# Side-chain substitutions in a nanobody against Vibrio HxsD

The starting design was a 125-residue nanobody modelled against a mostly helical face of HxsD, a His-Xaa-Ser system protein from Vibrio. No experiments were involved, so all structures and binding effects here are computational predictions.

Target sequence, possibly one domain of the protein: MDVNTSPLSFDAKIYSKDALLKASYDLAKYAVFSISMKGSDLLVSIELSSPSTNYHQLCNEFRTVVNDHELRLTIDQQTRAIKETIISAALSEAGVE

Starting nanobody: QVQLVETGGGLVQAGGSLRLSCAASGRSLSRFNLAWFRQAPGTEREFVALISRDGDTNYADSVKGRFVISRDNDKNMAYLQMNSLKSEDTAIYYCGAEYAVLPRPSRRPAEYDYWGQGTQVTVSS

The two are predicted to dock like this:
């Protein structure tokens, strides 16, 4: 079991806690992921759940999954802004404030 | 998250051929090990074939020499070419994807992270 390896570091100005949590959930059967903050970095400590899991491969997949979720969060924010504009227009027509 | 959709199932005469396709959306399949499993009524899901992230293949003894698994990462697809079909090949066929975080690709359904909903293959005598 590869415990006490250096945590993965993510720049908090670039990466969100939400994407880290979602990636942790997606890979939960392979490891326990613990998220903390040190200065401007989000740190992820990884404790393998099984000795059969390859630590380096898991770390690579975690980074990939985080990036996928960051992209989805960006798309969701853009879509939400359009949706909220449409809803606001509809509510104004209905007389709701 | 990866959504998988199997197509290509149907009714075919014994000795015939079918090609199953597994289309993925949401994320590229290029980093996953891919596999086909099948399940006949009243049985457990059975390993058929796998192809690793690196293209290495492995087959159940019952299909070796008749079935060919392949992948096309550019199209985000996996395929199962089934030749010389027998009545015992009748089953629902499922496409599965697993993260490549184990020493070798698994033949066990429990190790697969994403599944399609299946496509029926019926082989008539």
């Amino acid at each position: 079991m590869d415990v006490n390896t250096s945590p993965l570091s993510f720049d908090a100005k670039i990466y969100s806690k939400d994407a880290l949590l979602k990636a942790s959930y997606d890979l939960a059967k392979y490891a326990v992921f613990s998220i903390s903050m040190k200065g401007s970095d989000l740190l992820v400590s990884i404790e393998l759940s099984s000795p059969s899991t390859n630590y380096h491969q898991l770390c690579n997949e975690f980074r990939t999954v985080v990036n996928d979720h960051e992209l989805r969060l960006t798309i969701d924010q853009q879509t939400r802004a359009i949706k909220e504009t449409i809803i606001s227009a509809a509510l104004s027509e209905a007389g709701v404030e | 998250q990866v959504q998988l959709v199997e197509t290509g199932g149907g009714l075919v005469q014994a000795g015939g051929s079918l090609r199953l396709s597994c289309a993925a959306s949401g994320r590229s399949l290029s980093r996953f090990n891919l596999a086909w499993f099948r399940q006949a009524p009243g049985t457990e899901r059975e390993f058929v074939a796998l192809i690793s992230r690196d293209g290495d293949t492995n087959y159940a003894d019952s299909v070796k020499g008749r079935f060919v698994i392949s992948r096309d990462n550019d199209k985000n697809m996996a395929y199962l070419q089934m030749n010389s079909l027998k009545s015992e090949d009748t089953a629902i066929y499922y496409c599965g994807a697993e993260y490549a975080v184990l020493p070798r690709p698994s033949r066990r359904p429990a190790e697969y992270d994403y599944w399609g909903q299946g496509t029926q293959v019926t082989v008539s005598s």

Numbering is sequential along each chain, without an antibody scheme. In the binder's CDR3, Tyr99 and Val101 lay against a patch that included target Leu27, Tyr30 and Leu58. Binder Pro103 rested on target loop residue Ser52, while binder Ala110, Glu111 and Asp113 gathered around target Lys29. Elsewhere, binder Arg31 and Arg53 formed salt bridges with target Glu61, as did binder Arg27 with target Asp68.

Each mutant was made from, and compared with, the best design so far, called the parent.

## N58D and P103I

Predicted affinity increased with N58D and P103I, and this mutant became the parent. Binder Ile103 still leaned on target Ser52 and added a backbone-to-backbone hydrogen bond with it, plausibly because isoleucine has the amide hydrogen that proline lacks. Binder Leu102 gained packing against target Tyr30, while binder Val101 left target Thr53. Binder position 58 made no lasting contact either way, but its contribution was not separated.

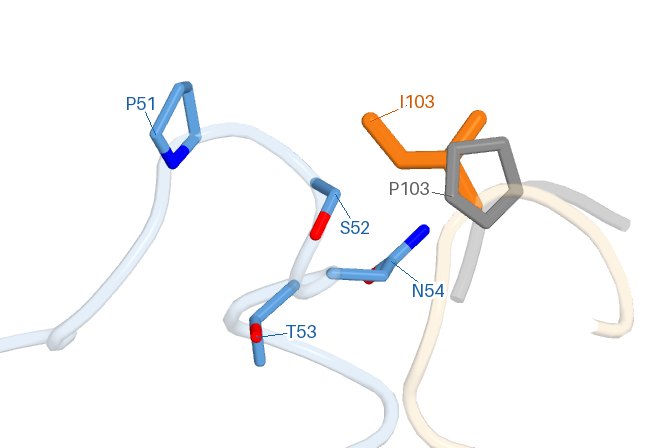
P103I beside target Pro51, Ser52, Thr53 and Asn54, with the old side chain gray, the new one orange and target residues blue. Here and below, any dashes link polar atoms that lie close in one sampled model; only those that persist from model to model count as bonds in the text.

## Y99I and V101Y

Y99I with V101Y amounted to a large downgrade in predicted binding. In the parent, both binder residues pressed against target Tyr30 and Glu61, but the mutant could not be placed reliably. Shrinking one side chain while enlarging the other may have spoiled a close fit.

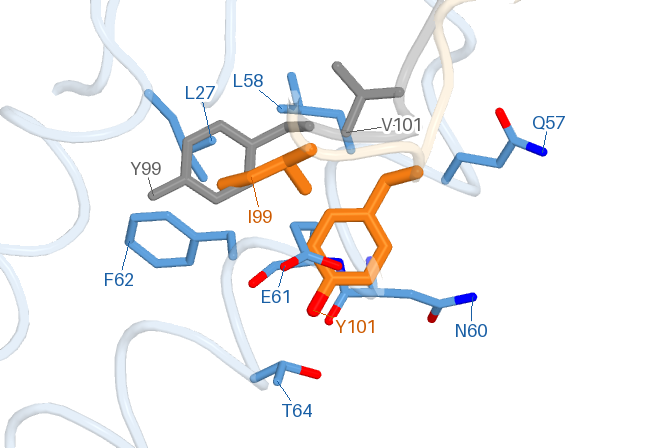
Y99I and V101Y laid onto the parent's pose, near target Leu27, Leu58 and Glu61.

## R31Q and E98T

Relative to the parent, R31Q and E98T made a much poorer predicted binder. Binder Arg31 had a salt bridge to target Glu61 and a hydrogen bond to target Thr64, whereas neutral glutamine only grazed Glu61. Binder Thr98 gained a hydrogen bond to target Tyr30, and binder Asp113 stopped packing on that ring. The lost charge pair was a plausible cause, though not isolated.

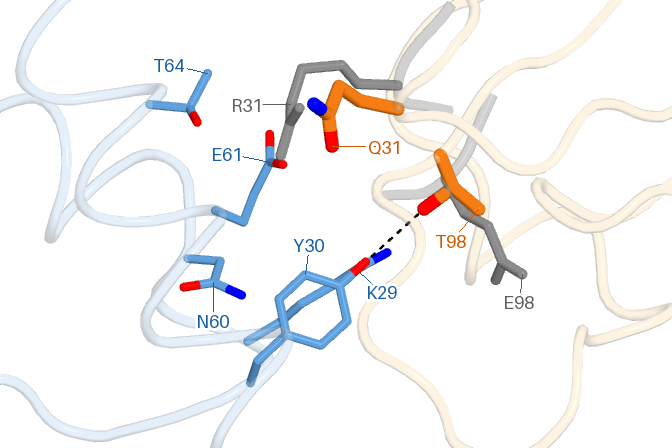
R31Q and E98T with target Lys29, Tyr30, Glu61 and Thr64.

## A110E

With A110E, engagement of the target was predicted to be preserved. The binder's backbone hydrogen bond to target Lys29 faded to a marginal contact, apparently at little cost. The parent was kept.

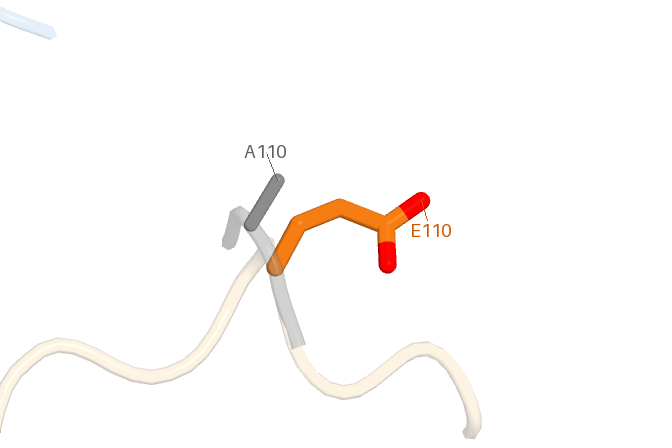
A110E, with no target residue close enough to draw.

## R27S and R31K

Computed affinity fell sharply after R27S and R31K. Binder Arg27, paired with target Glu61 in this parent, gave way to a serine that only brushed target Asp68. Binder Lys31 formed salt bridges with both acids but lacked arginine's contacts with target Thr64, suggesting that charge pairing alone was not enough.

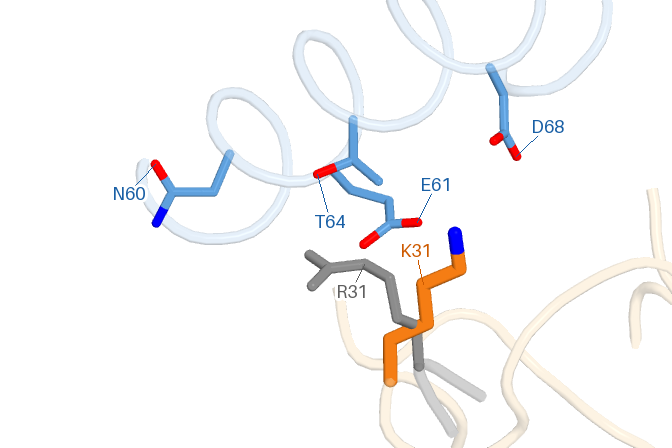
R31K in the double mutant, with target Asn60, Glu61, Thr64 and Asp68.

## R31K

R31K alone was a large downgrade to modelled binding. Lysine kept the positive charge yet scarcely reached target Glu61 and Thr64. This isolated the importance of binder Arg31, whose longer reach and flat guanidinium group probably let it pack, pair and hydrogen-bond at once.

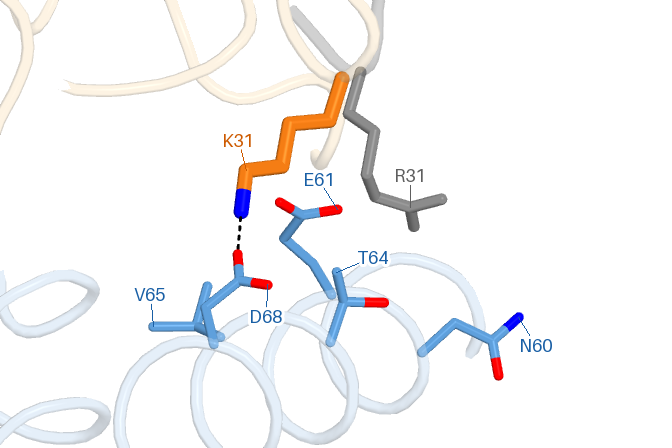
R31K near target Glu61, Thr64, Val65 and Asp68.

## A110L

A110L gave a predicted binder equivalent to the parent and was not carried forward. Like alanine, binder Leu110 hydrogen-bonded to target Lys29 through its backbone. The larger side chain found no new packing, consistent with a tolerant position.

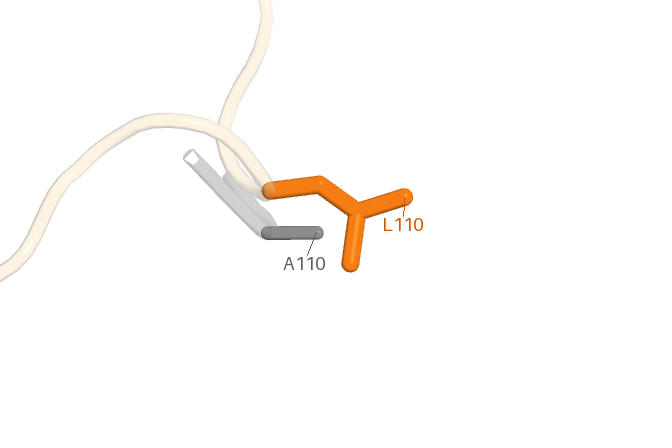
A110L, with no target residue within drawing distance.

## Y99M

Once the binder took on Y99M, its predicted engagement was impaired. Methionine kept contact with target Tyr30 and Glu61 but lost target Leu27. Backbone hydrogen bonds from binder Gly26 to target Arg72 and binder Ala110 to target Lys29 also went, as did binder Asp113's packing on target Tyr30. The rigid ring may have helped seat the whole nanobody.

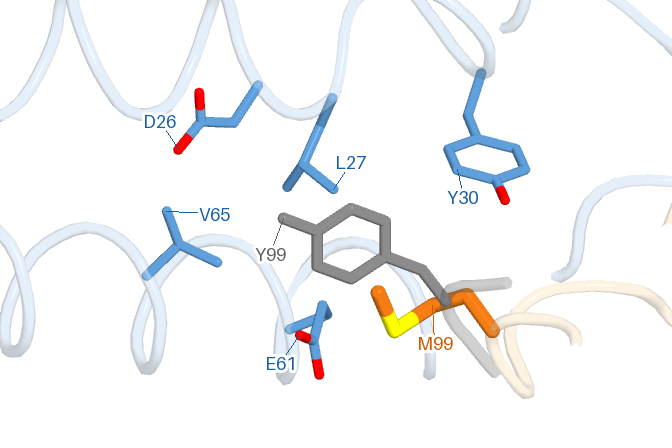
Y99M among target Asp26, Leu27, Tyr30, Glu61 and Val65.

## E111Y

Predicted affinity was maintained after E111Y, and the parent stayed. The binder traded a backbone hydrogen bond to target Lys29 for glancing contacts with target Lys29, Tyr30, Ser50 and Ser52. The ring found no firm seat.

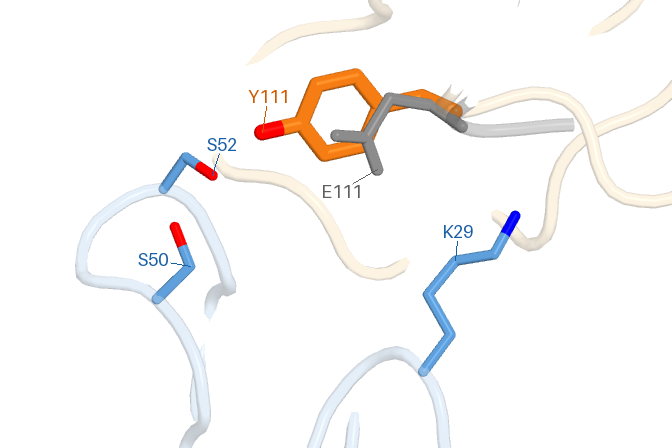
E111Y beside target Lys29, Ser50 and Ser52.

## E111G

E111G was an upgrade to predicted binding and joined the parent. The contacts did not explain this, since binder Gly111 lost the backbone hydrogen bond to target Lys29 and only skimmed that residue and target Tyr30. Glycine's backbone freedom might have relaxed CDR3.

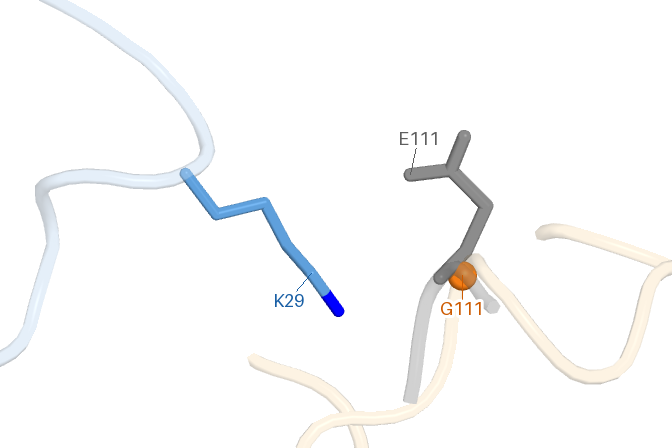
E111G beside target Lys29.

## E98S and G111Y

Against the new parent, E98S and G111Y made a far poorer predicted binder. Both binder positions had been only lightly in contact with the target, and the mutant had no dependable pose to interpret. Giving up the favorable glycine probably contributed, although the serine's share was unknown.

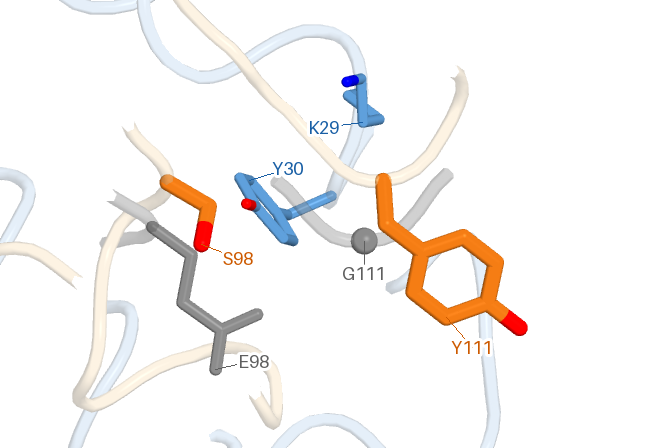
E98S and G111Y with target Lys29 and Tyr30.

## E98A and A110E

With E98A and A110E, engagement was predicted to be enhanced, and both were carried forward. Binder Glu110 kept the backbone hydrogen bond to target Lys29, binder Ala98 made no persistent contact, and binder Tyr99 lost its packing on target Glu61. None of this explained the gain. Removing an acid near an acidic surface might have helped, but A110E had been neutral only in an earlier parent, so E98A could not take sole credit.

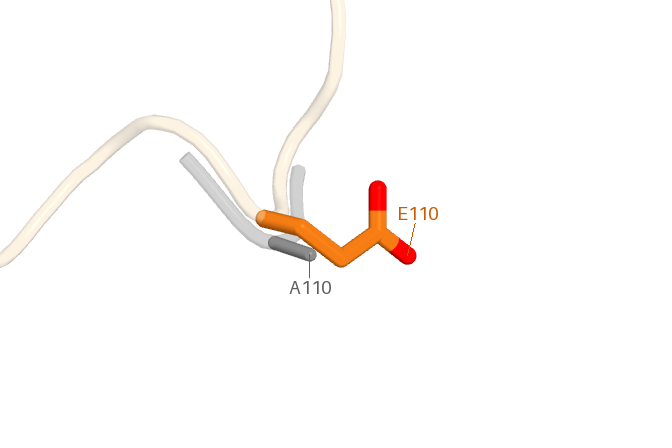
A110E in the double mutant, with no target residue near enough to show.

## L102V and G111I

Expected affinity dropped steeply following L102V and G111I. No trustworthy pose emerged. The shorter valine may have missed target Tyr30, where binder Leu102 had rested, and a β-branched isoleucine may have restricted the backbone where glycine had been.

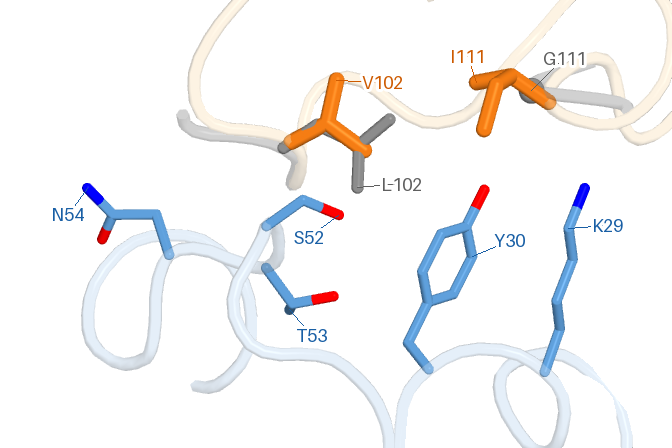
L102V and G111I with target Lys29, Tyr30, Ser52 and Asn54.

## I103P and G111D

I103P with G111D was a downgrade to computed binding. Restoring proline removed the backbone hydrogen bond to target Ser52, and binder Leu102 shifted from target Tyr30 to Ser52. The binder gained backbone hydrogen bonds to target Gln57 but lost one from its Tyr112 to target Lys29. Binder Asp111 remained peripheral, so the loss could reflect either substitution's effect on loop shape.

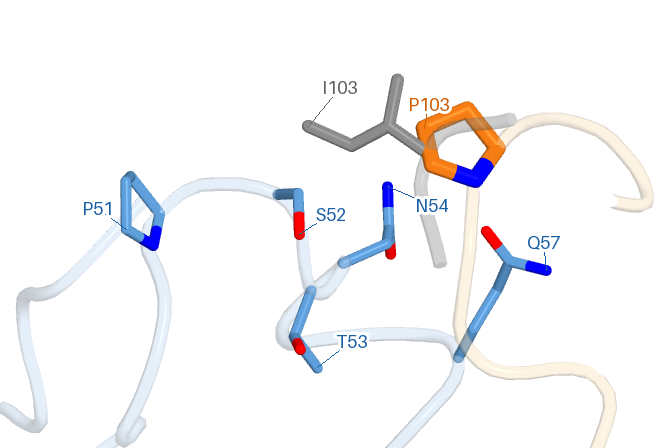
I103P near target Ser52, Thr53, Asn54 and Gln57.

## R27I and A100R

R27I and A100R produced a much poorer predicted binder than the parent. Binder Arg27 had lain against target Asp68, and binder Ala100 just beside target Gln57 and Glu61. The mutant's placement was uncertain, so a greasy residue facing an acid, or crowding by the new arginine, remained only possibilities.

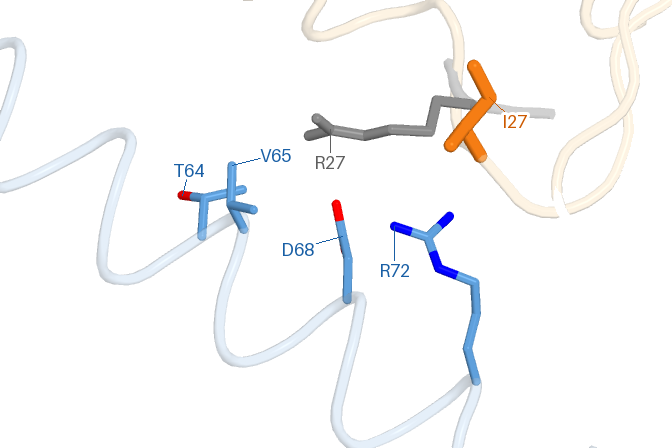
R27I with target Thr64, Val65, Asp68 and Arg72.

## L102F and I103R

On taking up L102F and I103R, the binder was predicted to engage far less well. The parent's two aliphatic residues had covered target Tyr30, Ser52 and Asn54, while the mutant settled into no convincing pose. That stretch may not have accommodated the extra bulk or charge.

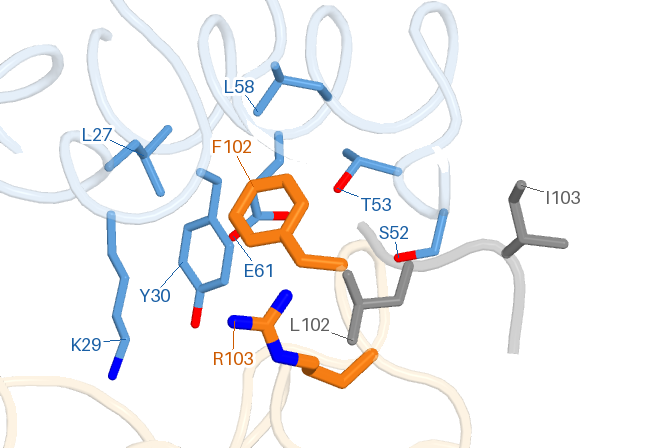
L102F and I103R with target Tyr30, Ser52, Thr53 and Leu58.

## G26E and I103T

Modelled affinity decreased greatly with G26E and I103T. Binder Glu26 added packing and a salt bridge with target Arg72, but binder Thr103 let go of target Ser52 and Asn54. Binder Val101 lost target Tyr30 and its backbone bond to target Asn54, and binder Arg53 lost target Glu61. The new contacts, including binder Leu102 on target Leu58, apparently could not compensate.

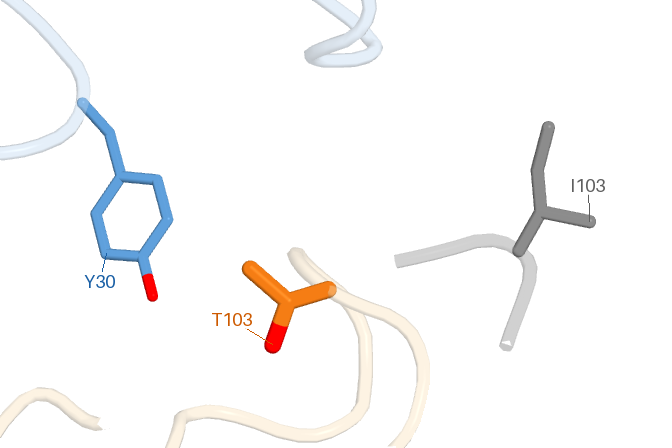
I103T near target Tyr30, with the parent laid onto the mutant's pose.

## V101L and L102T

V101L with L102T was a large downgrade to predicted binding. Binder Leu101 kept most of valine's contacts, but the smaller, polar Thr102 no longer lay against target Tyr30. Binder Ile103 came away from target Ser52, and binder Arg53 lost its salt bridge to target Glu61. Either substitution could have displaced the loop.

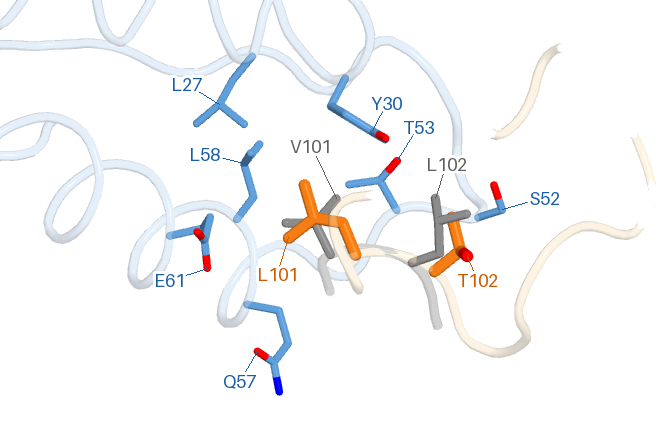
V101L and L102T with target Tyr30, Ser52, Leu58 and Glu61.

## The final design and what HxsD wants

The best design carried N58D, E98A, P103I, A110E and E111G. It was predicted to bind far better than the start, with a confidently modelled interface.

Final nanobody: QVQLVETGGGLVQAGGSLRLSCAASGRSLSRFNLAWFRQAPGTEREFVALISRDGDTDYADSVKGRFVISRDNDKNMAYLQMNSLKSEDTAIYYCGAAYAVLIRPSRRPEGYDYWGQGTQVTVSS

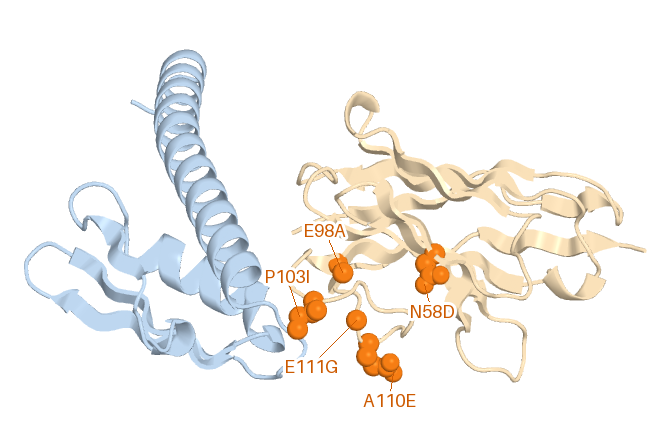
The final complex, with the target pale blue, the binder pale orange and side chains that differ from the start as orange spheres.

The predictions favored arginines facing the target's acidic helix: binder Arg31 and Arg53 at target Glu61, and binder Arg27 at target Asp68. The evidence was clearest for Arg31, where even lysine was a poor replacement.

Around target Leu27, Tyr30 and Leu58, they favored the binder's aromatic Tyr99 and aliphatic Val101 and Leu102. Binder Val101 and Ile103 also paired their backbones with target Asn54 and Ser52, respectively. Of these binder positions, only 99 was changed alone. Target Lys29 was held by binder Asp113 and the backbones of binder residues 110 and 112. Binder position 110 tolerated alanine, glutamate or leucine, while 111 did best as glycine.

On these predictions, the things to avoid were replacing binder Arg31, removing the ring at binder position 99, and resizing or adding polarity to binder residues 101 to 103, even alongside a new salt bridge elsewhere.